# Nanobody variants against a SUI1 domain-containing protein

The target is a SUI1 domain-containing protein.

Target sequence: MAQRKSSSKGSPCDRTVYSEFGGSNHAALARAQPDLPPEKQQLRVQASRKGRKGKTVTVISGFQQAPERLNALAKTLKGKCGSGGTVKDNTIEIQGDHADQLVQLLSQQGYPAKASGR

Starting nanobody sequence: EVQLLESGGGEVQPGGSLRLSCAASGFTISSYVTSWYRQAPGKQREWVSTIITDGITMYAESVKGRFTISRDNAKNTLYLQMSSLRAEDTAVYYCARAVPRTRSDGTVTFELVWGQGTLVTVKP

Predicted complex (target, then binder):
């Protein structure tokens, strides 16, 4: 006799959809900003000049990982390039024109990487 | 011939510890990015941890603070030290080697080469 149980209107699309849309596991996962393994990240490496013709900086962008891991990676890249650099806004900046070297180094670390700005 | 052979799996109680090993042959383990993945029954294979060629380690959030990836270059072996194990850690654990592929436009992508897996079961 559960049959003509009128509570079949039990999920007004609006309420259920709100839960599924906005409040469910998607929102929590998005806030956590989960790390991806290196091979699933798509990095761009771009050398550019700052201001006038003073200094070239190579910027690596596209990371999807925690800032702490970026700091460790940046330390390795700075050492291998023999250059200074910094981590900013989920990017790594290395002083100098190192685009080709950095693509090679990032690839050896397992990051898909492409020089861009061409 | 390239091979990855996992070992060290078994049954353990919640809160327990296990150390998994992955013996590599046919390549030098420190020259490639190597990882652990796991697959629970009926689920997709999921990333656990990676050690890159320069020794930097990375972990999935679900295992951070409990698992430690390492390698022994003299033994050409990758390890996963697991502690504070939970029921949700039950899975077949695979080691993997990332093989680079360079496309004509200069993009490098990676293909994973897998071992055969070792079963970890966390039981009460």
């Amino acid at each position: 006799m559960a049959q003509r149980k009128s509570s079949s209107k039990g999920s007004p699309c609006d309420r259920t959809v709100y839960s599924e849309f906005g409040g469910s596991n998607h929102a929590a996962l998005a806030r956590a900003q989960p790390d991806l393994p290196p091979e699933k990240q798509q990095l761009r490496v771009q050398a550019s000049r700052k201001g006038r013709k003073g200094k070239t900086v190579t910027v690596i962008s596209g990371f999807q990982q925690a800032p702490e891991r970026l700091n460790a990676l940046a330390k390795t890249l700075k050492g291998k390039c023999g250059s200074g650099g910094t981590v900013k806004d989920n990017t790594i900046e290395i002083q100098g024109d190192h685009a080709d070297q950095l693509v090679q180094l990032l690839s050896q670390q397992g990051y898909p990487a492409k020089a861009s700005g061409r | 011939e390239v091979q990855l052979l996992e070992s060290g799996g078994g049954e353990v109680q919640p809160g327990g510890s296990l150390r998994l090993s992955c013996a590599a042959s046919g390549f030098t383990i420190s020259s490639y990015v190597t990882s652990w993945y796991r697959q629970a029954p009926g689920k997709q294979r999921e990333w656990v941890s990676t050690i890159i060629t320069d020794g930097i380690t990375m972990y999935a959030e679900s295992v951070k603070g409990r698992f430690t990836i390492s390698r022994d270059n003299a033994k050409n072996t990758l390890y996963l030290q697991m502690s504070s194990l939970r029921a949700e850690d039950t899975a077949v654990y695979y080691c993997a080697r990332a093989v680079p592929r360079t496309r004509s436009d200069g993009t490098v992508t990676f293909e994973l080469v897998w071992g055969q897996g070792t079963l970890v079961t966390v039981k009460p």

Every structure and binding effect described here is predicted by computation, not measured.

## The three CDR loops

The first design puts leucine in place of the binder's Ile56 in CDR2, with tryptophan in place of Asp105 and asparagine in place of Phe110 in CDR3. The template, meaning the best design so far, is the starting nanobody, which has no reliable pose to read contacts from. All told, this variant is predicted to bind more weakly. Its pose is also uncertain, so no single mutation can be blamed.

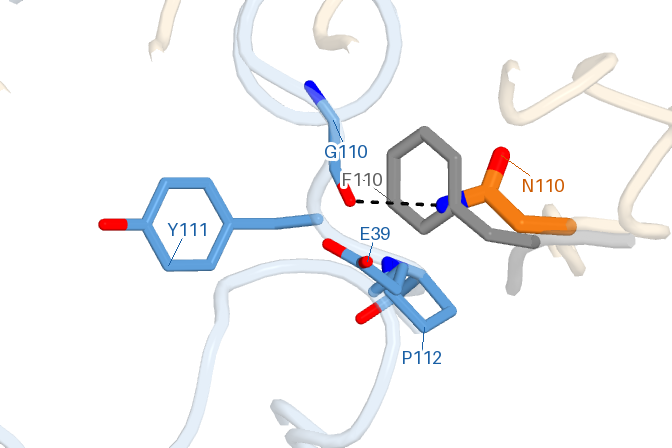
Asparagine (orange) in place of Phe110 (gray), with the template laid onto the new pose and target Glu39, Gly110, Tyr111 and Pro112 in blue. These views use one predicted model apiece and draw its polar contacts as dashes; the discussion ignores those that don't recur across predictions.

Next come glutamine in place of Val33 in CDR1, histidine in place of Thr53 in CDR2 and histidine in place of Phe110, none with known partners. On this prediction, the trio would make binding weaker. No dependable pose emerges to explain why.

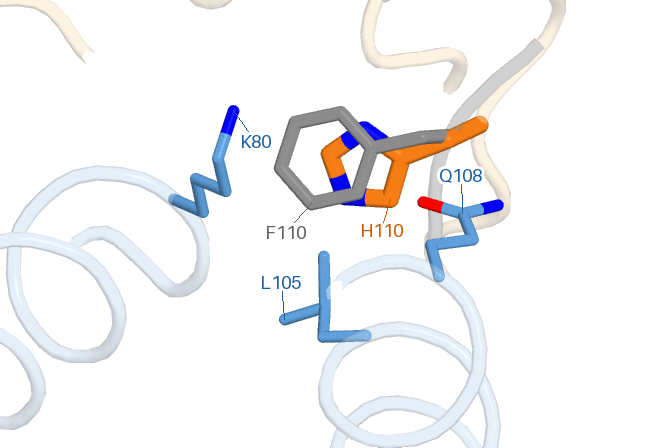
Histidine in place of Phe110, with the template laid onto the new pose, near target Lys80, Leu105 and Gln108.

Alanine in place of Val33, alone on the binder: predicted binding is down against the template. The mutation trims two methyl groups, but what they touch, if anything, is unresolved.

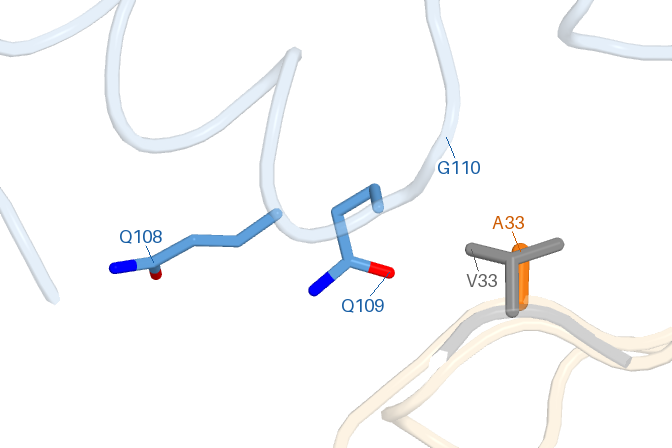
Alanine in place of Val33, near target Gln108, Gln109 and Gly110.

Phenylalanine in place of Met58 trades a flexible CDR2 side chain for an aromatic ring. Adding it to the binder should make binding weaker. Neither version is placed firmly enough to suggest a reason.

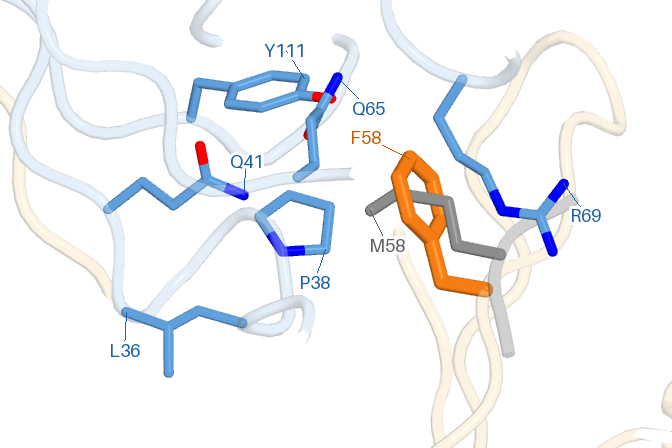
Phenylalanine in place of Met58, near target Pro38, Gln65 and Arg69.

For tyrosine in place of Thr102, a bulkier residue in CDR3, the model expects binding to fall. Contacts are uncertain both before and after.

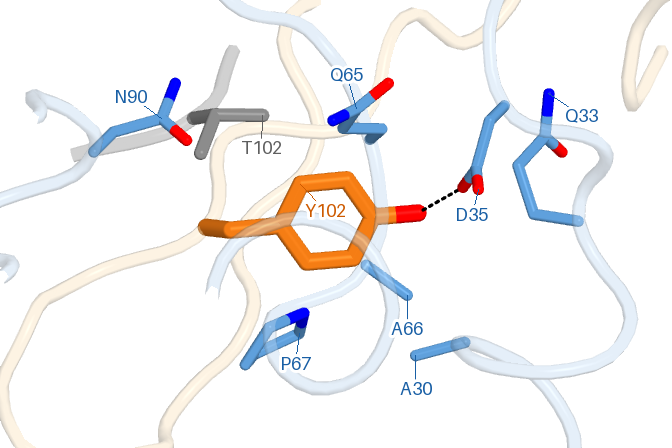
Tyrosine in place of Thr102, with the template laid onto the new pose, near target Gln33, Asp35 and Gln65.

Threonine in place of Asp54 removes a negative charge from CDR2. All told, the variant is predicted to bind more weakly, again without a trustworthy pose. The starting nanobody remains the template.

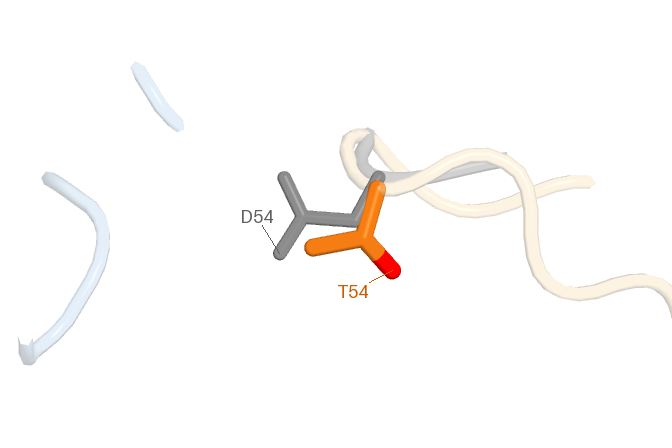
Threonine in place of Asp54, with the template laid onto the new pose and no target residue close enough to draw.

Another design combines phenylalanine in place of Met58, leucine in place of Thr102 and isoleucine in place of Phe110. None of the old residues has established contacts. On this prediction, the combination would make binding far stronger, and it becomes the template.

The complex now has a well-defined pose. The binder's Phe58 rests against target Pro38, Gln65 and Arg69, while its Ile110 fits against target Glu39, Gly110, Tyr111 and Pro112. Leu102 makes no consistent contact. Proline rings and the carbon stems of polar side chains offer surfaces that plausibly suit hydrophobic partners. Still, the credit belongs to the set, since Phe58 alone is unfavorable in the starting nanobody.

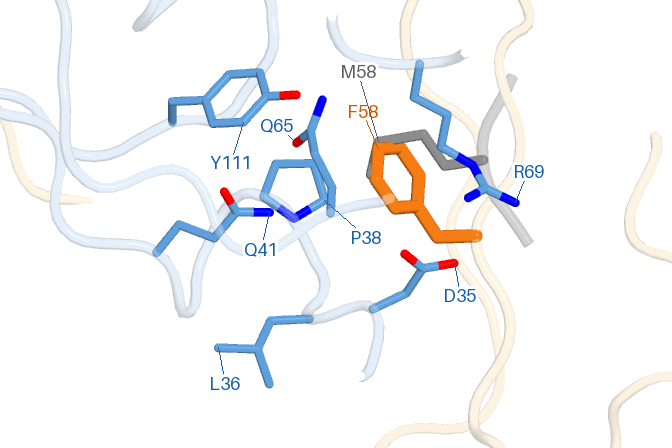
Phenylalanine in place of Met58, near target Asp35, Pro38, Gln65 and Arg69.

## Around target Lys114, Pro38 and Gln109

Glutamate in place of Thr107 changes a CDR3 residue that only grazes target Ala113 and Lys114. With it on the binder, predicted binding is up against the template, and the mutation is carried forward.

Glu107 lies against target Lys114, and the binder's nearby Asp105 gains a salt bridge to that lysine. A longer, negatively charged side chain probably suits this positive spot, even though its neighbor forms the bridge.

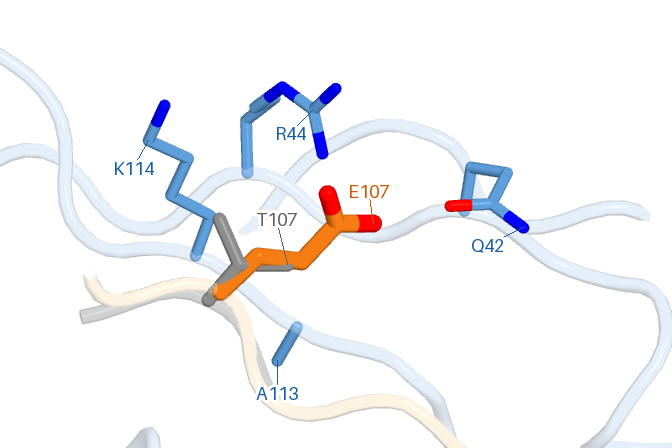
Glutamate in place of Thr107, near target Gln42, Arg44, Ala113 and Lys114.

Tyrosine in place of Phe58 adds a hydroxyl to a ring that, in this template, contacts target Asp35, Pro38, Gln65 and Arg69. This addition to the binder should make predicted binding far weaker.

Tyr58 keeps only target Pro38 and Arg69. The binder's Thr50 also loses target Pro38, while its Ile52 and Thr53 lose packing and a backbone hydrogen bond, respectively, with target Gln109. There may be no room for the hydroxyl without displacing CDR2.

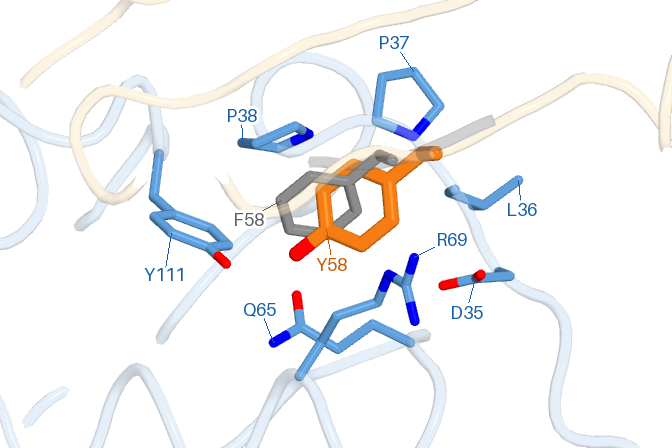
Tyrosine in place of Phe58, near target Asp35, Pro38, Gln65 and Arg69.

Alanine in place of Val33 returns, this time in a template whose valine presses against target Gln109 and Gly110. For this mutation, the model expects binding to rise, and Ala33 joins the template.

The alanine just brushes target Gln108, Gln109 and Gly110, but other binder residues engage. Ser31 gains a backbone hydrogen bond to target Gln108, Asp54 gains one to target Gln109, and Thr53 settles against that same Gln109. The binder's Thr57 gives up its backbone hydrogen bond to target Arg69. A smaller side chain may let the loops sit closer. The same mutation is unfavorable in the starting nanobody, so its value seems to depend on the rest of the interface.

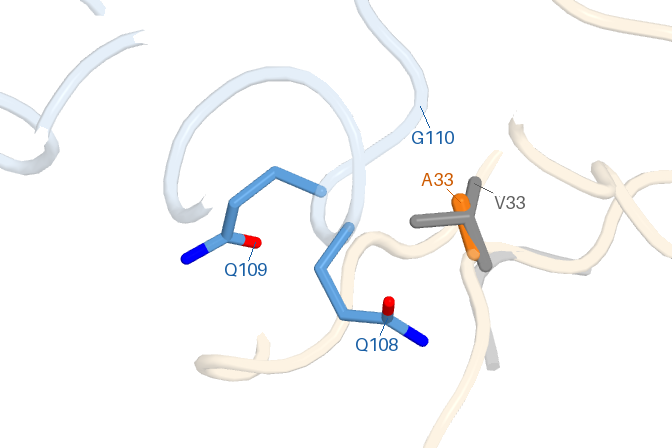
Alanine in place of Val33, beside target Gln108, Gln109 and Gly110.

A CDR2 design puts leucine in place of Ile52, alanine in place of Asp54 and methionine in place of Phe58. In the template, Ile52 leans on target Gln109, Asp54 hydrogen-bonds to target Thr76 and Gln109, and Phe58 covers the patch around target Pro38. All told, the variant is predicted to bind far more weakly.

It has no reliable pose. Losing both a ring and a hydrogen-bonding side chain could undermine the loop's fit, though the three effects cannot be separated.

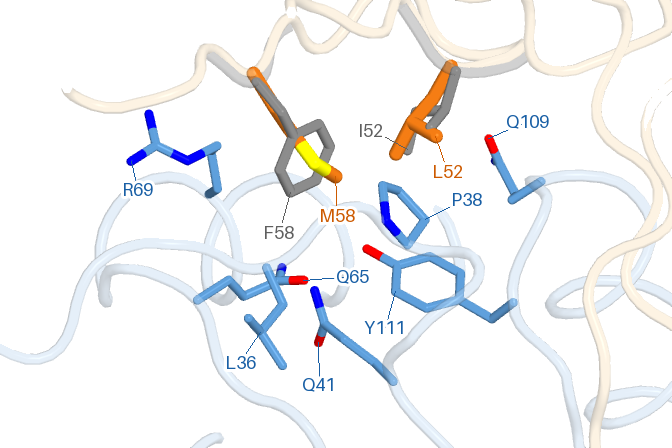
Methionine in place of Phe58 and leucine in place of Ile52, laid onto the template's pose near target Pro38, Arg69 and Gln109.

## The CDR3 side of the interface

In CDR3, one design puts arginine in place of Thr109, arginine in place of Ile110 and phenylalanine in place of Leu112. The threonine skims target Pro112, the isoleucine sits against target Glu39 and Gly110 through Pro112, and the leucine also touches Glu39. On this prediction, the mutations would make binding far weaker.

The binder can no longer be placed with confidence. Arginine might look like a partner for target Glu39, but this much bulk and charge may overwhelm a surface that fits smaller aliphatic side chains.

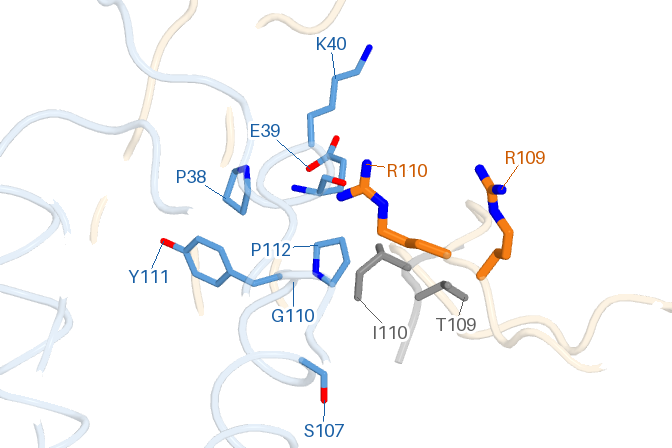
Arginines in place of Thr109 and Ile110, laid onto the template's pose near target Glu39, Tyr111 and Pro112.

Glutamine in place of Asp105 neutralizes the residue that forms the salt bridge with target Lys114. With it on the binder, predicted binding is sharply down against the template.

The pose shifts, and Gln105 makes only glancing contact with target Arg118. The binder also loses the hydrogen bond from Ser31 to target Gln108, and the packing of Trp47 and Ile56 on target Leu36 and Arg69, respectively. The charge pair probably helps hold the whole interface in register.

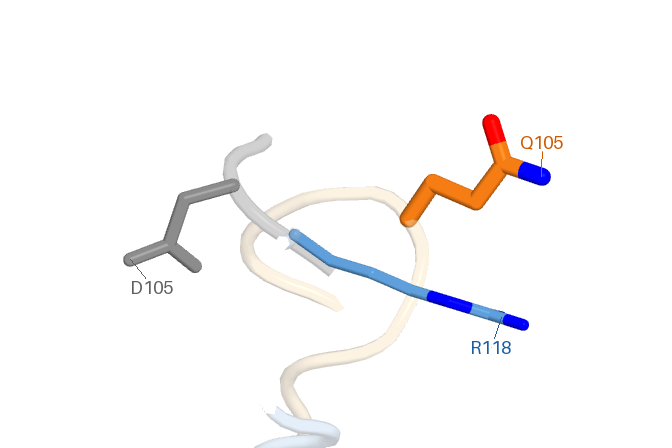
Glutamine in place of Asp105, with the template laid onto the new pose, near target Arg118.

Asparagine in place of Pro100 replaces a rigid ring that rests on target Ser107. Adding this mutation to the binder is expected to make binding far weaker.

Asn100 still touches that serine and adds a hydrogen bond to its backbone. The binder's Ile52, Asp54 and Thr57 gain contacts too, while Ser31 loses its bond to target Gln108. These contacts do not explain so large a drop. Proline restricts backbone motion, so it may be holding CDR3 in a useful shape.

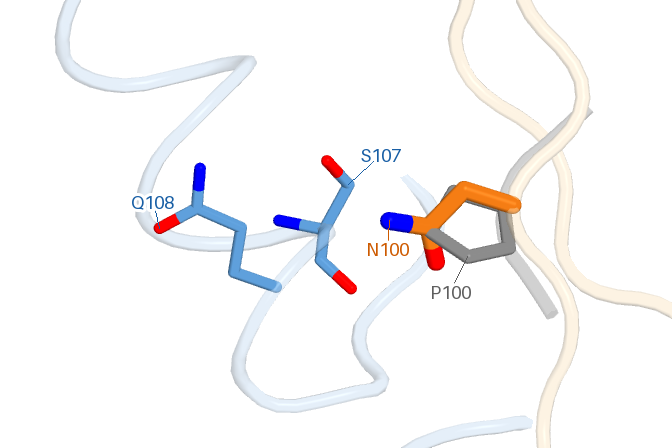
Asparagine in place of Pro100, near target Ser107 and Gln108.

## CDR2 and the patch at target Glu39

A design spanning two loops has threonine in place of Asp54, aspartate in place of Thr57 and leucine in place of Ile110. In the template, Asp54 bonds to target Thr76 and Gln109, Thr57 lightly touches target Arg69, and Ile110 occupies the patch by target Glu39 and Tyr111. For this set, the model expects binding to fall steeply.

No dependable pose remains. Lost hydrogen bonding or the different branching of leucine could contribute, but neither is tested alone in this template.

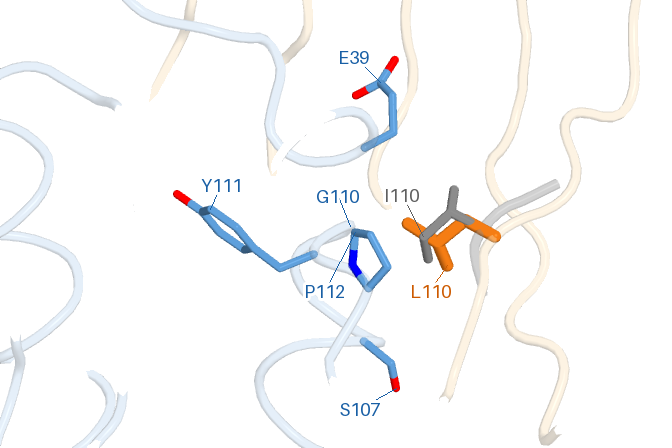
Leucine in place of Ile110, near target Glu39, Gly110, Tyr111 and Pro112.

Threonine in place of Ile52, isoleucine in place of Asp54 and leucine in place of Phe58 alter the CDR2 residues that meet target Gln109, Thr76 and the Pro38 patch. All told, this variant is predicted to bind far more weakly.

Its placement is uncertain. Two different sets of replacements at these positions give the same result, suggesting that at least one of the template's three side chains is hard to replace.

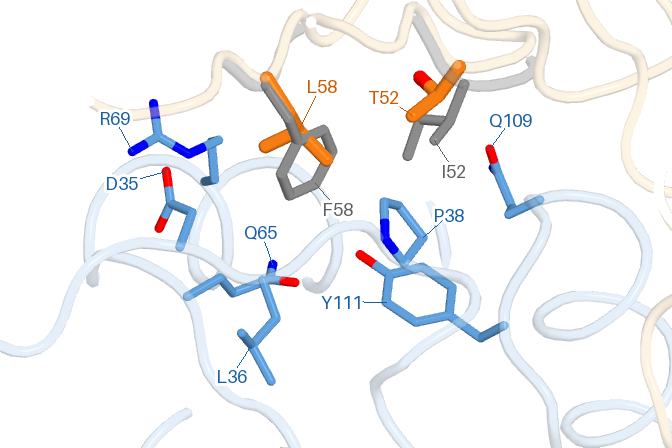
Leucine in place of Phe58 and threonine in place of Ile52, laid onto the template's pose near target Pro38, Arg69 and Gln109.

Histidine in place of Leu112 puts a polar ring where the binder's leucine lies against target Glu39. On this prediction, the mutation would make binding weaker.

His112 keeps that packing and adds a hydrogen bond to the glutamate, and the binder's Thr57 regains its backbone bond to target Arg69. However, Ser31 and Asp54 lose their backbone bonds to target Gln108 and Gln109. The local gain may come at the cost of fit elsewhere.

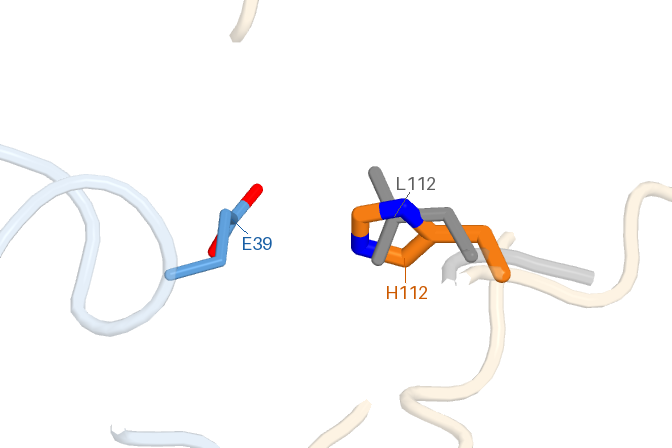
Histidine in place of Leu112, beside target Glu39.

## The interface as a whole

The best design carries Ala33, Phe58, Leu102, Glu107 and Ile110. It has a confidently modelled interface and is predicted to bind far more strongly than the starting nanobody.

Its sequence: EVQLLESGGGEVQPGGSLRLSCAASGFTISSYATSWYRQAPGKQREWVSTIITDGITFYAESVKGRFTISRDNAKNTLYLQMSSLRAEDTAVYYCARAVPRLRSDGEVTIELVWGQGTLVTVKP

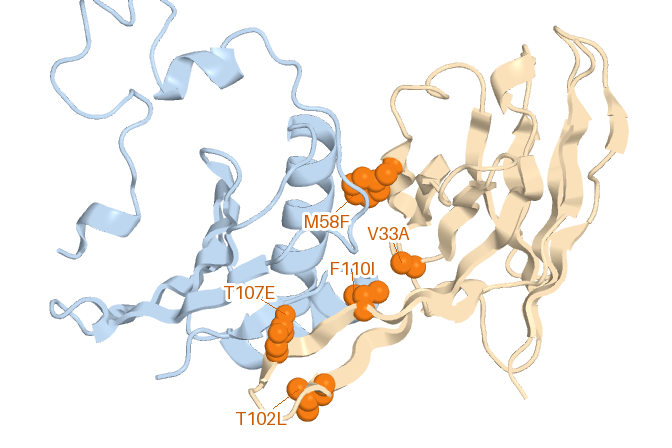
The whole complex, with the target in pale blue, the binder in pale orange and side chains that differ from the start as orange spheres.

The predictions favor two hydrophobic anchors on the binder: phenylalanine at 58 against target Pro38, Gln65 and Arg69, and isoleucine at 110 against target Glu39 and Gly110 through Pro112. Leu102 arrives with them, and its own contribution is unknown. Near target Lys114 they favor acidic side chains, with Asp105 forming the salt bridge and Glu107 alongside.

With those in place, they favor a small alanine at binder position 33, proline at 100 and leucine at 112. The binder's Ser31, Ile52, Thr53 and Asp54 hold the region around target Gln108 and Gln109. Its framework takes part too, though it goes untested: Tyr37 hydrogen-bonds to target Glu39, and Trp47 covers target Leu36 and Pro37.

The predictions argue against adding a hydroxyl to the binder's Phe58, neutralizing Asp105, crowding the area around Ile110 with large or positive side chains, or replacing several CDR2 contacts at once. They also disfavor trading Pro100 or Leu112 for a polar residue, even one that adds a hydrogen bond.